# A nanobody interface on an archaeal metallochaperone

The target is an archaeal metallochaperone, or possibly one domain of it. The site spans several strands and neighbouring loops, where lysines and an arginine lie among exposed hydrophobic side chains.

Target sequence: MEERKVKLRIYGMTCDDCVRTVSRGLKNQEGVRDVKVSLKDGIGEVEFDPTKVSPEGLLKNKVFEKPSHYKATLMEQ

Starting nanobody: QVQLVESGGGLVQPGGSLRLSCAASGFTFDSYAMNWVRQPPGKGLEWVSGIDSDGNFITYADSVEGRFTIIRDNDKKMVYLQMTSLKTEDTAVYYCAREKASEDFDITFYFDVEGQGTQVTVSS

The predicted pose of the binder on its target:
Amino acid sequence: MEERKVKLRIYGMTCDDCVRTVSRGLKNQEGVRDVKVSLKDGIGEVEFDPTKVSPEGLLKNKVFEKPSHYKATLMEQ
Amino acid sequence: QVQLVESGGGLVQPGGSLRLSCAASGFTFDSYAMNWVRQPPGKGLEWVSGIDSDGNFITYADSVEGRFTIIRDNDKKMVYLQMTSLKTEDTAVYYCAREKASEDFDITFYFDVEGQGTQVTVSS
Repeated sequence: MEERKVKLRIYGMTCDDCVRTVSRGLKNQEGVRDVKVSLKDGIGEVEFDPTKVSPEGLLKNKVFEKPSHYKATLMEQ
Repeated sequence: QVQLVESGGGLVQPGGSLRLSCAASGFTFDSYAMNWVRQPPGKGLEWVSGIDSDGNFITYADSVEGRFTIIRDNDKKMVYLQMTSLKTEDTAVYYCAREKASEDFDITFYFDVEGQGTQVTVSS
């Protein structure tokens, strides 16, 4: 079983409903195993199978697709 | 290997202008937010400005808002800082940086300074 974690900077979350929406969107992506999202700091931690998705691929999740006001960028780990 | 190379600094008089450049390589530049941070003489790092991966979310420190403009060019993998109305308190070494996540969600992110920086000196 292969597993990686990355942290993402997440823009556009202003309330708990936003956090749930982003978490759900990321959890629905193939290869994603767990998601933790902090509203306070706008940070998500994503645990995933690196053979199925890349960190850059997480940014292309449909929860971040335009016209969504949610957006994510990578952070140095 | 990641490289961030800052340039464009110099000696200017108060009220002057400079444009700083940051050339990036070795990482997927258009997937990262980019920031300018500065280190005044004898002090710690101070955040100046940030820009998200496509330029839709731009922020400035209160001390520079209205005087500095951050710009990115993803095709050329460049970040710029256009500085105008420079003051002596803007004297610092300027770095471009990526954001680095804290181990603890209770603490905000901080900046990963990887380049040599470029010196800006504002003096009569």

All structures and binding effects described here are computed, not measured. Numbering runs sequentially along each chain and follows no antibody scheme. Every swap is in the binder, and each variant is built from and compared with the reference, the best design so far.

## The long loop and the lysine pair

The first variant is E99K/F105D. Glu99 forms a salt bridge with target Arg9, while Phe105 rests on target Lys36, Ser38, Ile43 and Glu45. Incorporating both swaps is predicted to reduce affinity greatly. No reliable bound arrangement emerges. Either swap could introduce charge repulsion, against Arg9 or Glu45 respectively.

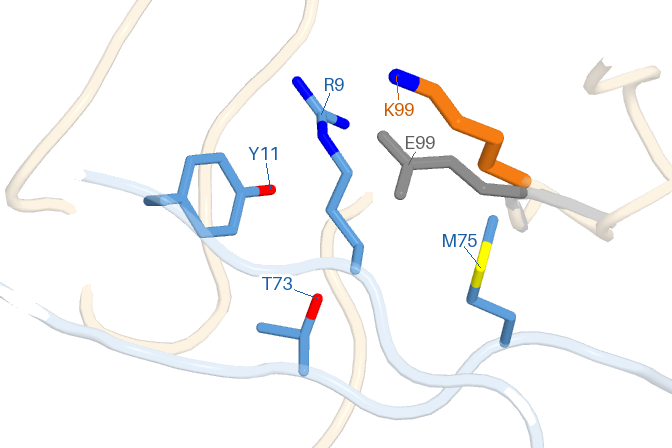
E99K overlaid on the earlier pose near target Arg9, with the old side chain gray, the new one orange and target residues blue. Throughout, dashed lines are the polar contacts of just the one model drawn; the text goes by what most predictions agree on, which may be fewer bonds.

N56D replaces an asparagine that only grazes target Lys66. This variant is modelled as much the stronger binder and becomes the reference. Asp56 forms salt bridges with target Lys66 and Lys71, suggesting that a negative charge engages this pair as a neutral amide of similar size cannot.

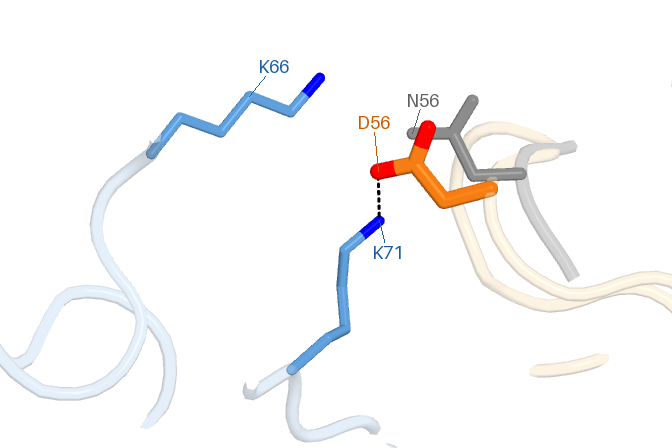
N56D beside target Lys66 and Lys71.

## Aromatic contacts and their neighbours

Y32V removes a ring that lies against target Leu74 and Met75. The binder is now expected to bind far less readily. It cannot be placed with confidence, and valine is probably too short to cover this hydrophobic patch.

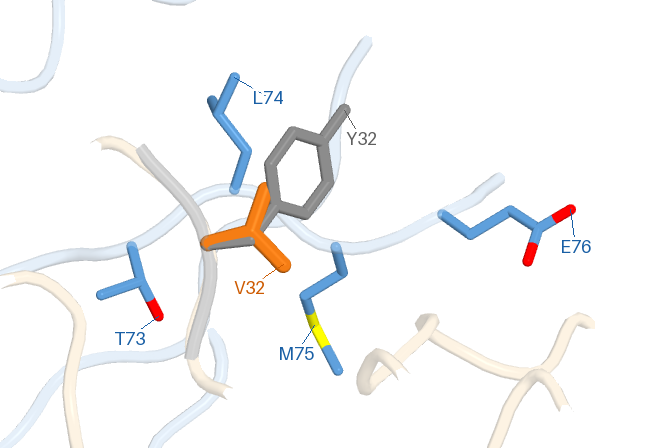
Y32V overlaid on the earlier pose near target Leu74 and Met75.

F105M changes a residue that, in the current reference, only brushes target Lys7, Ser38 and Asp41. The predicted consequence is essentially preserved binding, and the reference keeps phenylalanine. Methionine contacts target Glu45, so the ring appears replaceable.

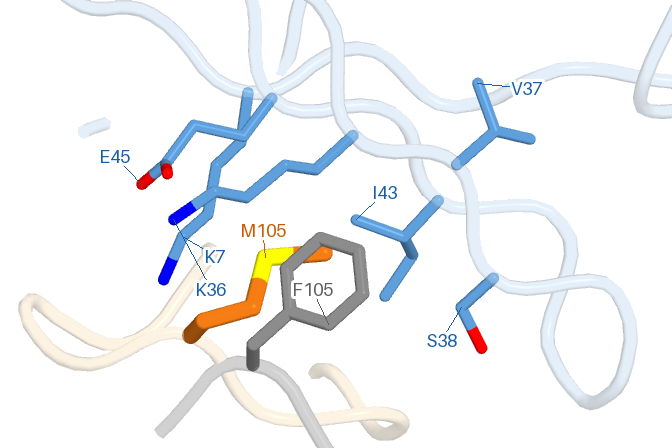
F105M near target Lys7, Ser38 and Glu45.

D54Y/F57A alters Asp54, which pairs with target Lys66 and Lys71, and Phe57, which covers target Tyr11 and Gly12. If both swaps are introduced, binding is expected to weaken sharply. The model yields no dependable complex. Lost charge pairing and lost packing may both contribute.

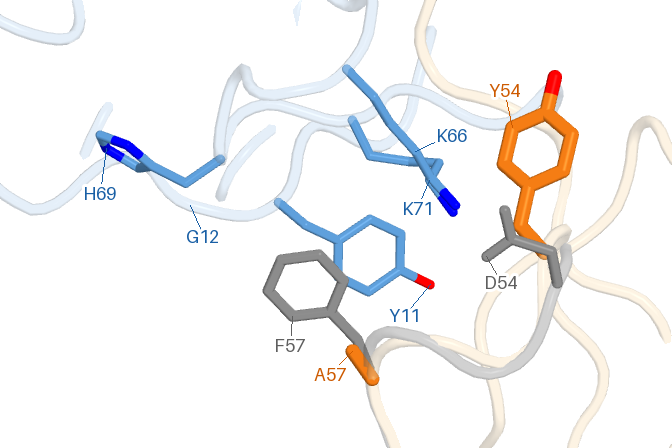
D54Y/F57A overlaid on the earlier pose near target Tyr11, Gly12, Lys66 and Lys71.

T108P replaces a threonine lying against target Asp41. Incorporating it is predicted to boost affinity, and it joins N56D in the reference. Pro108 touches target Ile43 as well as Asp41, and binder Glu99 gains contact with target Met75. Proline may also restrain the loop in a useful shape.

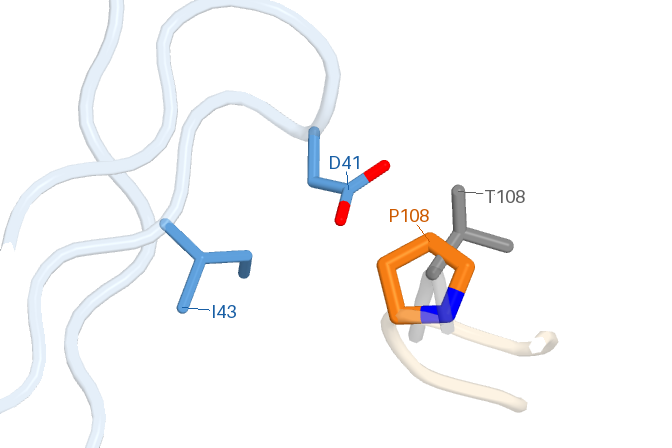
T108P beside target Asp41 and Ile43.

## Along the target from Lys71 to Met75

Y32R exchanges the ring on target Leu74 and Met75 for a flexible cation. In the model, the binder now binds much less readily. Arg32 retains only Leu74, and binder Asp54 and Asp56 lose their bridges to target Lys66. Arginine seems a poor substitute for a broad aromatic face.

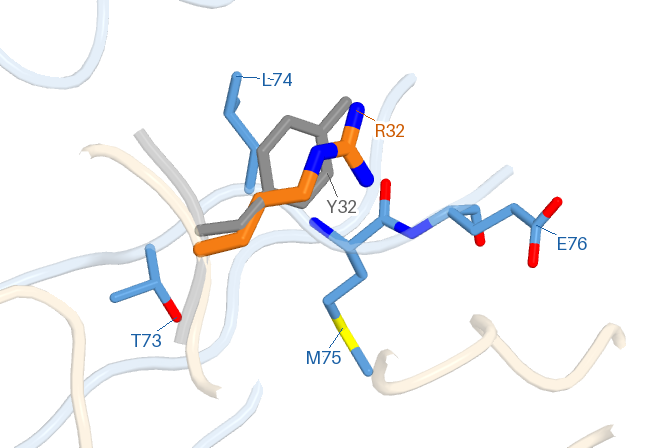
Y32R beside target Leu74 and Met75.

S53D changes a serine in marginal contact with target Lys71 and Thr73. The computed consequence is weakened binding. Asp53 nevertheless bridges to Lys71 and meets Thr73, while binder Thr28 loses its hydrogen bond to target Glu56. These contacts do not clearly explain the result, though another acid may crowd the binder's existing aspartates.

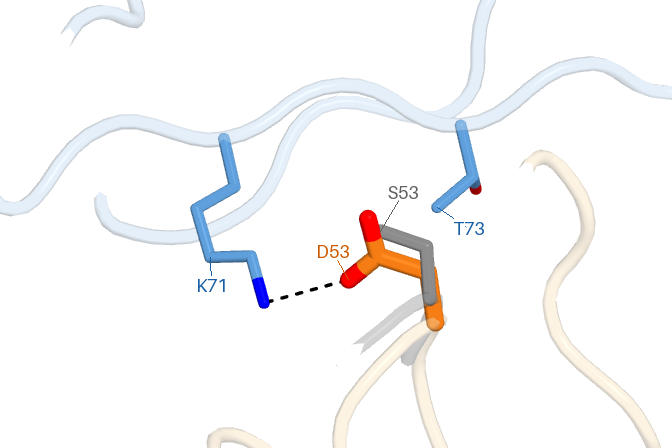
S53D beside target Lys71 and Thr73.

A33F enlarges an alanine that scarcely reaches target Tyr11, Thr73 and Leu74. If it is introduced, predicted binding weakens greatly. The ring meets Tyr11, and target Lys71 trades its salt bridge with binder Asp56 for a hydrogen bond with binder Ser53. The bulk probably disturbs this charged network.

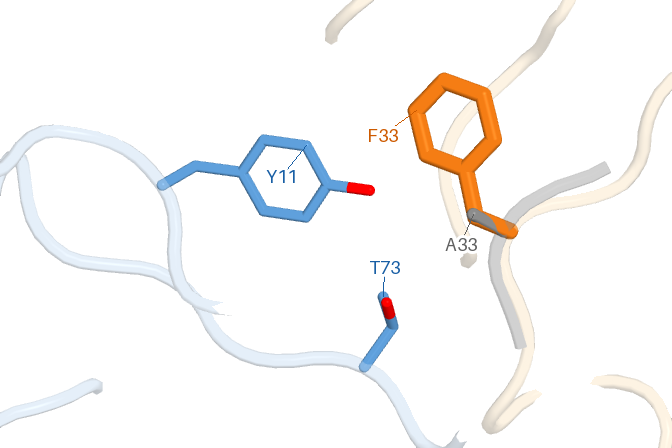
A33F beside target Tyr11 and Thr73.

## Around the target's Arg9

E99I replaces the glutamate that pairs with target Arg9, touches Met75 and shares a backbone hydrogen bond with Glu76. Incorporating it is expected to reduce affinity steeply. Isoleucine keeps the packing and backbone bond, which points to the missing salt bridge as the likely cost. Binder Pro108 and Phe109 also lose some packing.

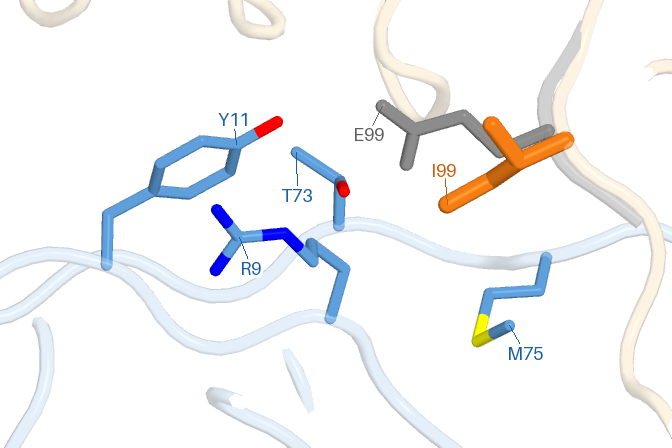
E99I near target Arg9 and Met75.

Y32S/F109D removes two rings, Tyr32 from target Leu74 and Met75, and Phe109 from target Arg9 and Met75. This variant is computed to be by far the weaker binder. Its placement is uncertain. Uncovering Met75 is a plausible cause, but the swaps cannot be judged separately.

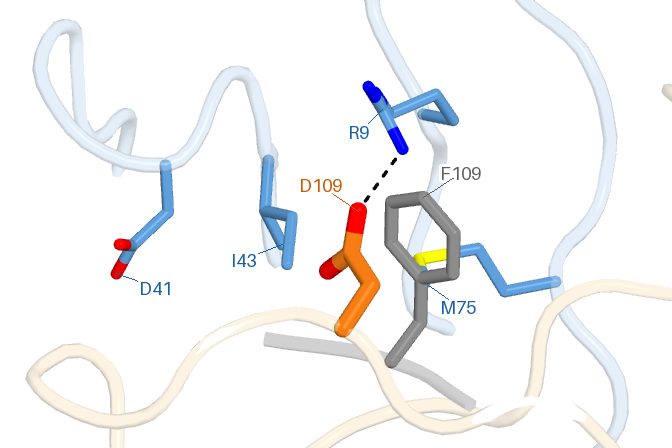
F109D near target Arg9, Ile43 and Met75.

T28I/E99L replaces the hydrogen-bond partner of target Glu56 and the salt-bridge partner of target Arg9. The binder is now predicted to bind less readily. Both new side chains touch those residues without the polar bonds, probably at a cost. New contacts from binder Phe105 and Ile107 may partly compensate.

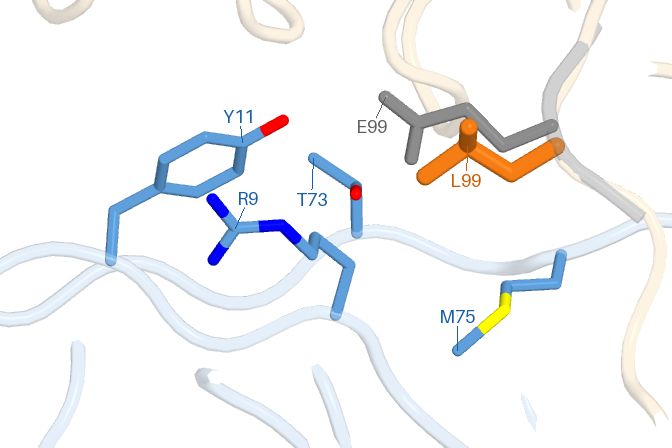
E99L near target Arg9 and Met75.

## Across the strands and adjoining loops

F57M replaces the ring now resting on target Tyr11, Gly12 and Lys71. The modelled consequence is weakened binding. Methionine merely skims Lys71, suggesting that this surface needs a flat ring and that hydrophobicity alone is insufficient.

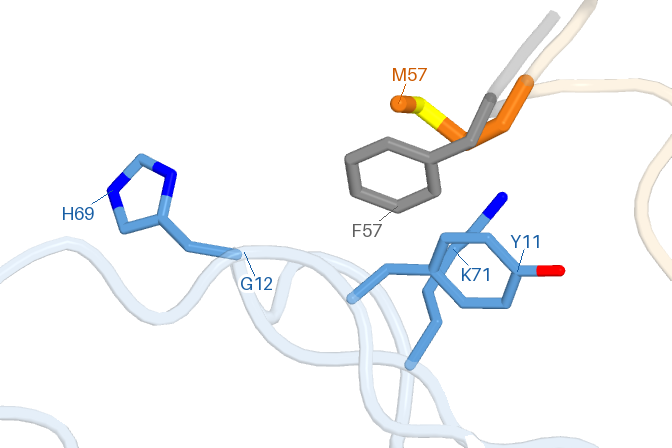
F57M near target Tyr11, Gly12 and Lys71.

E103D shortens an acid that hardly contacts target Lys7. If it is introduced, binding is expected to stay about the same, and the reference is unchanged. Asp103 has no lasting target partner, consistent with a peripheral side chain.

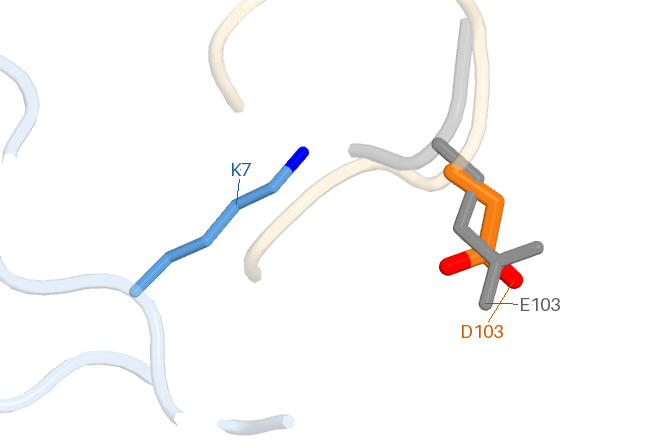
E103D near target Lys7.

Y32W/D52Q alters Tyr32, on target Leu74 and Met75, and Asp52, which touches target Tyr11 and pairs with Lys71. Incorporating both is predicted to reduce affinity greatly. Trp32 extends its packing to target Glu76, while Gln52 keeps Tyr11 but loses the salt bridge. That loss is the likelier cause, although neither swap is tested alone.

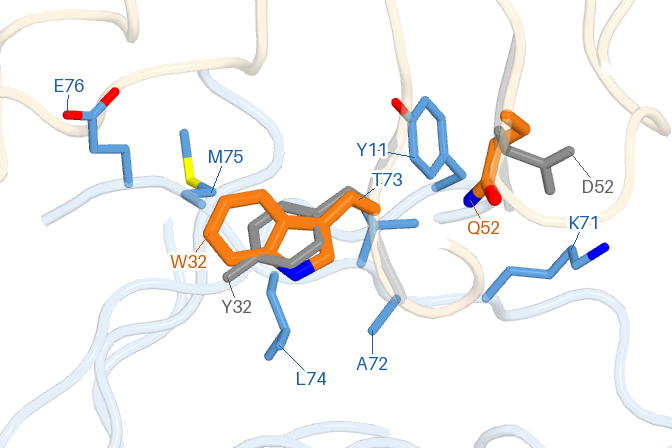
Y32W/D52Q near target Tyr11, Lys71, Leu74, Met75 and Glu76.

F109V shrinks the side chain lying across target Arg9 and Met75. This variant is modelled as the weaker binder. Valine touches target Ile43 and Met75 but misses Arg9, whose flat, charged end probably favours an aromatic partner.

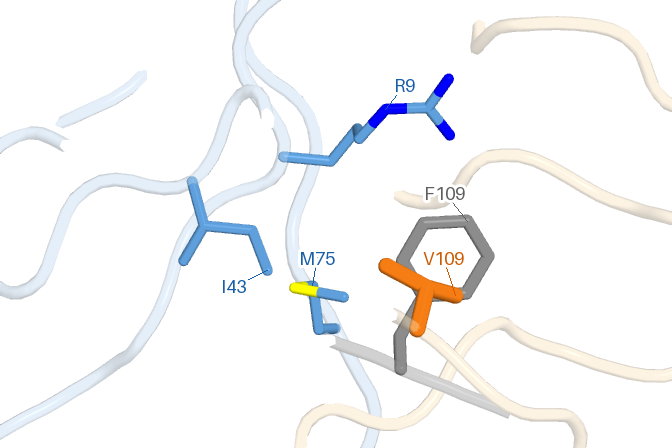
F109V near target Arg9, Ile43 and Met75.

Y32W/I107V changes the tyrosine on target Leu74 and Met75, along with an isoleucine that has no persistent target contact. The binder is now expected to bind more readily, and both swaps enter the reference. Trp32 again adds target Glu76, whereas Val107 only grazes target Asp41. The larger ring may help, but the gain belongs to the pair. Loop contacts also shift, with binder Glu103 bonding to target Lys7 and binder Pro108 losing its packing.

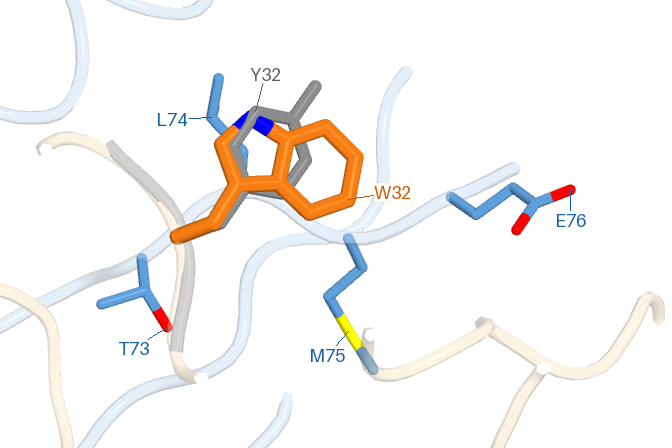
Y32W beside target Leu74, Met75 and Glu76.

D56N/F109S removes the charge facing target Lys66 and Lys71 and the ring over target Arg9 and Met75. The predicted consequence is greatly weakened binding. Asn56 only just reaches Lys71, and Ser109 makes a hydrogen bond to Arg9. That bond apparently cannot repay the lost salt bridges and packing.

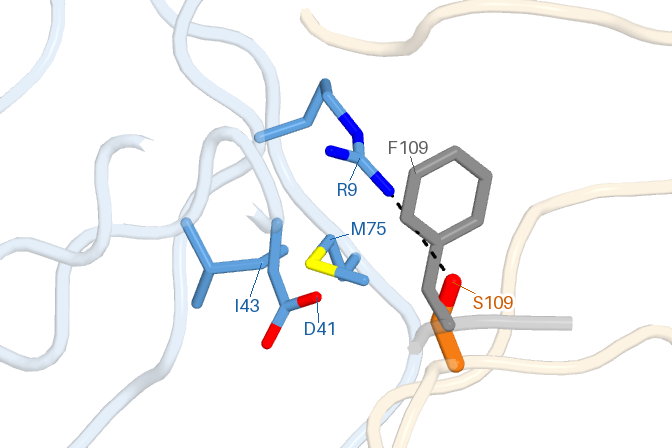
F109S near target Arg9 and Met75.

S31A/F109P changes Ser31, which touches target Leu74 and bonds to its backbone, and Phe109, on target Arg9 and Met75. If both are introduced, computed binding weakens. Ala31 preserves the serine's contacts, while Pro109, like valine, exchanges Arg9 for target Ile43. The missing ring is therefore the more plausible cause, though it is not isolated here.

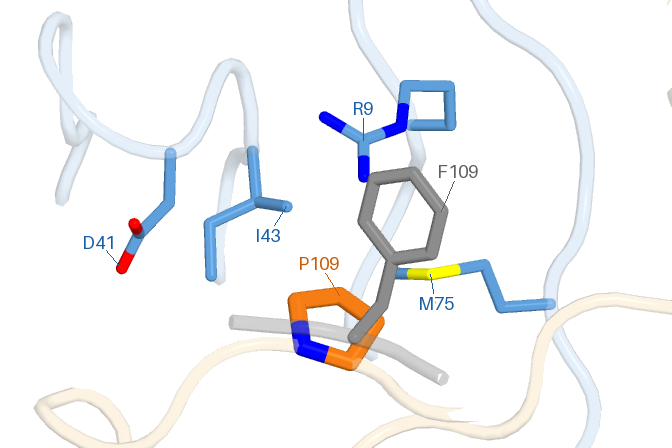
F109P near target Arg9, Ile43 and Met75.

## The whole interface

The best design carries Y32W/N56D/I107V/T108P. It is predicted to bind far better than the start, through a confidently modelled interface.

Final nanobody: QVQLVESGGGLVQPGGSLRLSCAASGFTFDSWAMNWVRQPPGKGLEWVSGIDSDGDFITYADSVEGRFTIIRDNDKKMVYLQMTSLKTEDTAVYYCAREKASEDFDVPFYFDVEGQGTQVTVSS

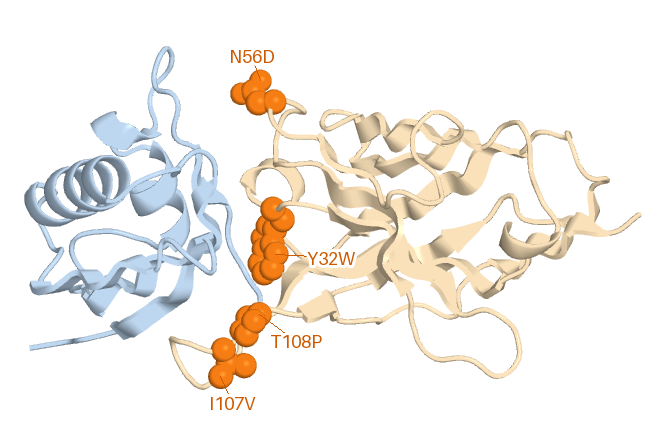
The final complex, with the target pale blue, the binder pale orange and side chains that differ from the start as orange spheres.

The predictions favour a binder that combines well-placed acids with aromatic rings. Aspartates at 52, 54 and 56 meet target Lys71, the latter two also reaching Lys66. Binder Glu99 pairs with target Arg9, and backbone hydrogen bonds from positions 31, 99 and 101 secure target Leu74 and Glu76.

Position 32 calls for a large aromatic over target Leu74 and Met75, with tryptophan favoured in the company of binder Val107. Phenylalanines suit position 57, against target Tyr11, and position 109, against target Arg9 and Met75. Proline is preferred to threonine at 108, while 103 and 105 tolerate the conservative swaps tried.

The predictions argue against neutralising the paired acids, replacing the rings at 32, 57 or 109 with nonaromatic side chains, adding bulk at 33, or placing a further acid at 53, even though it can form a salt bridge.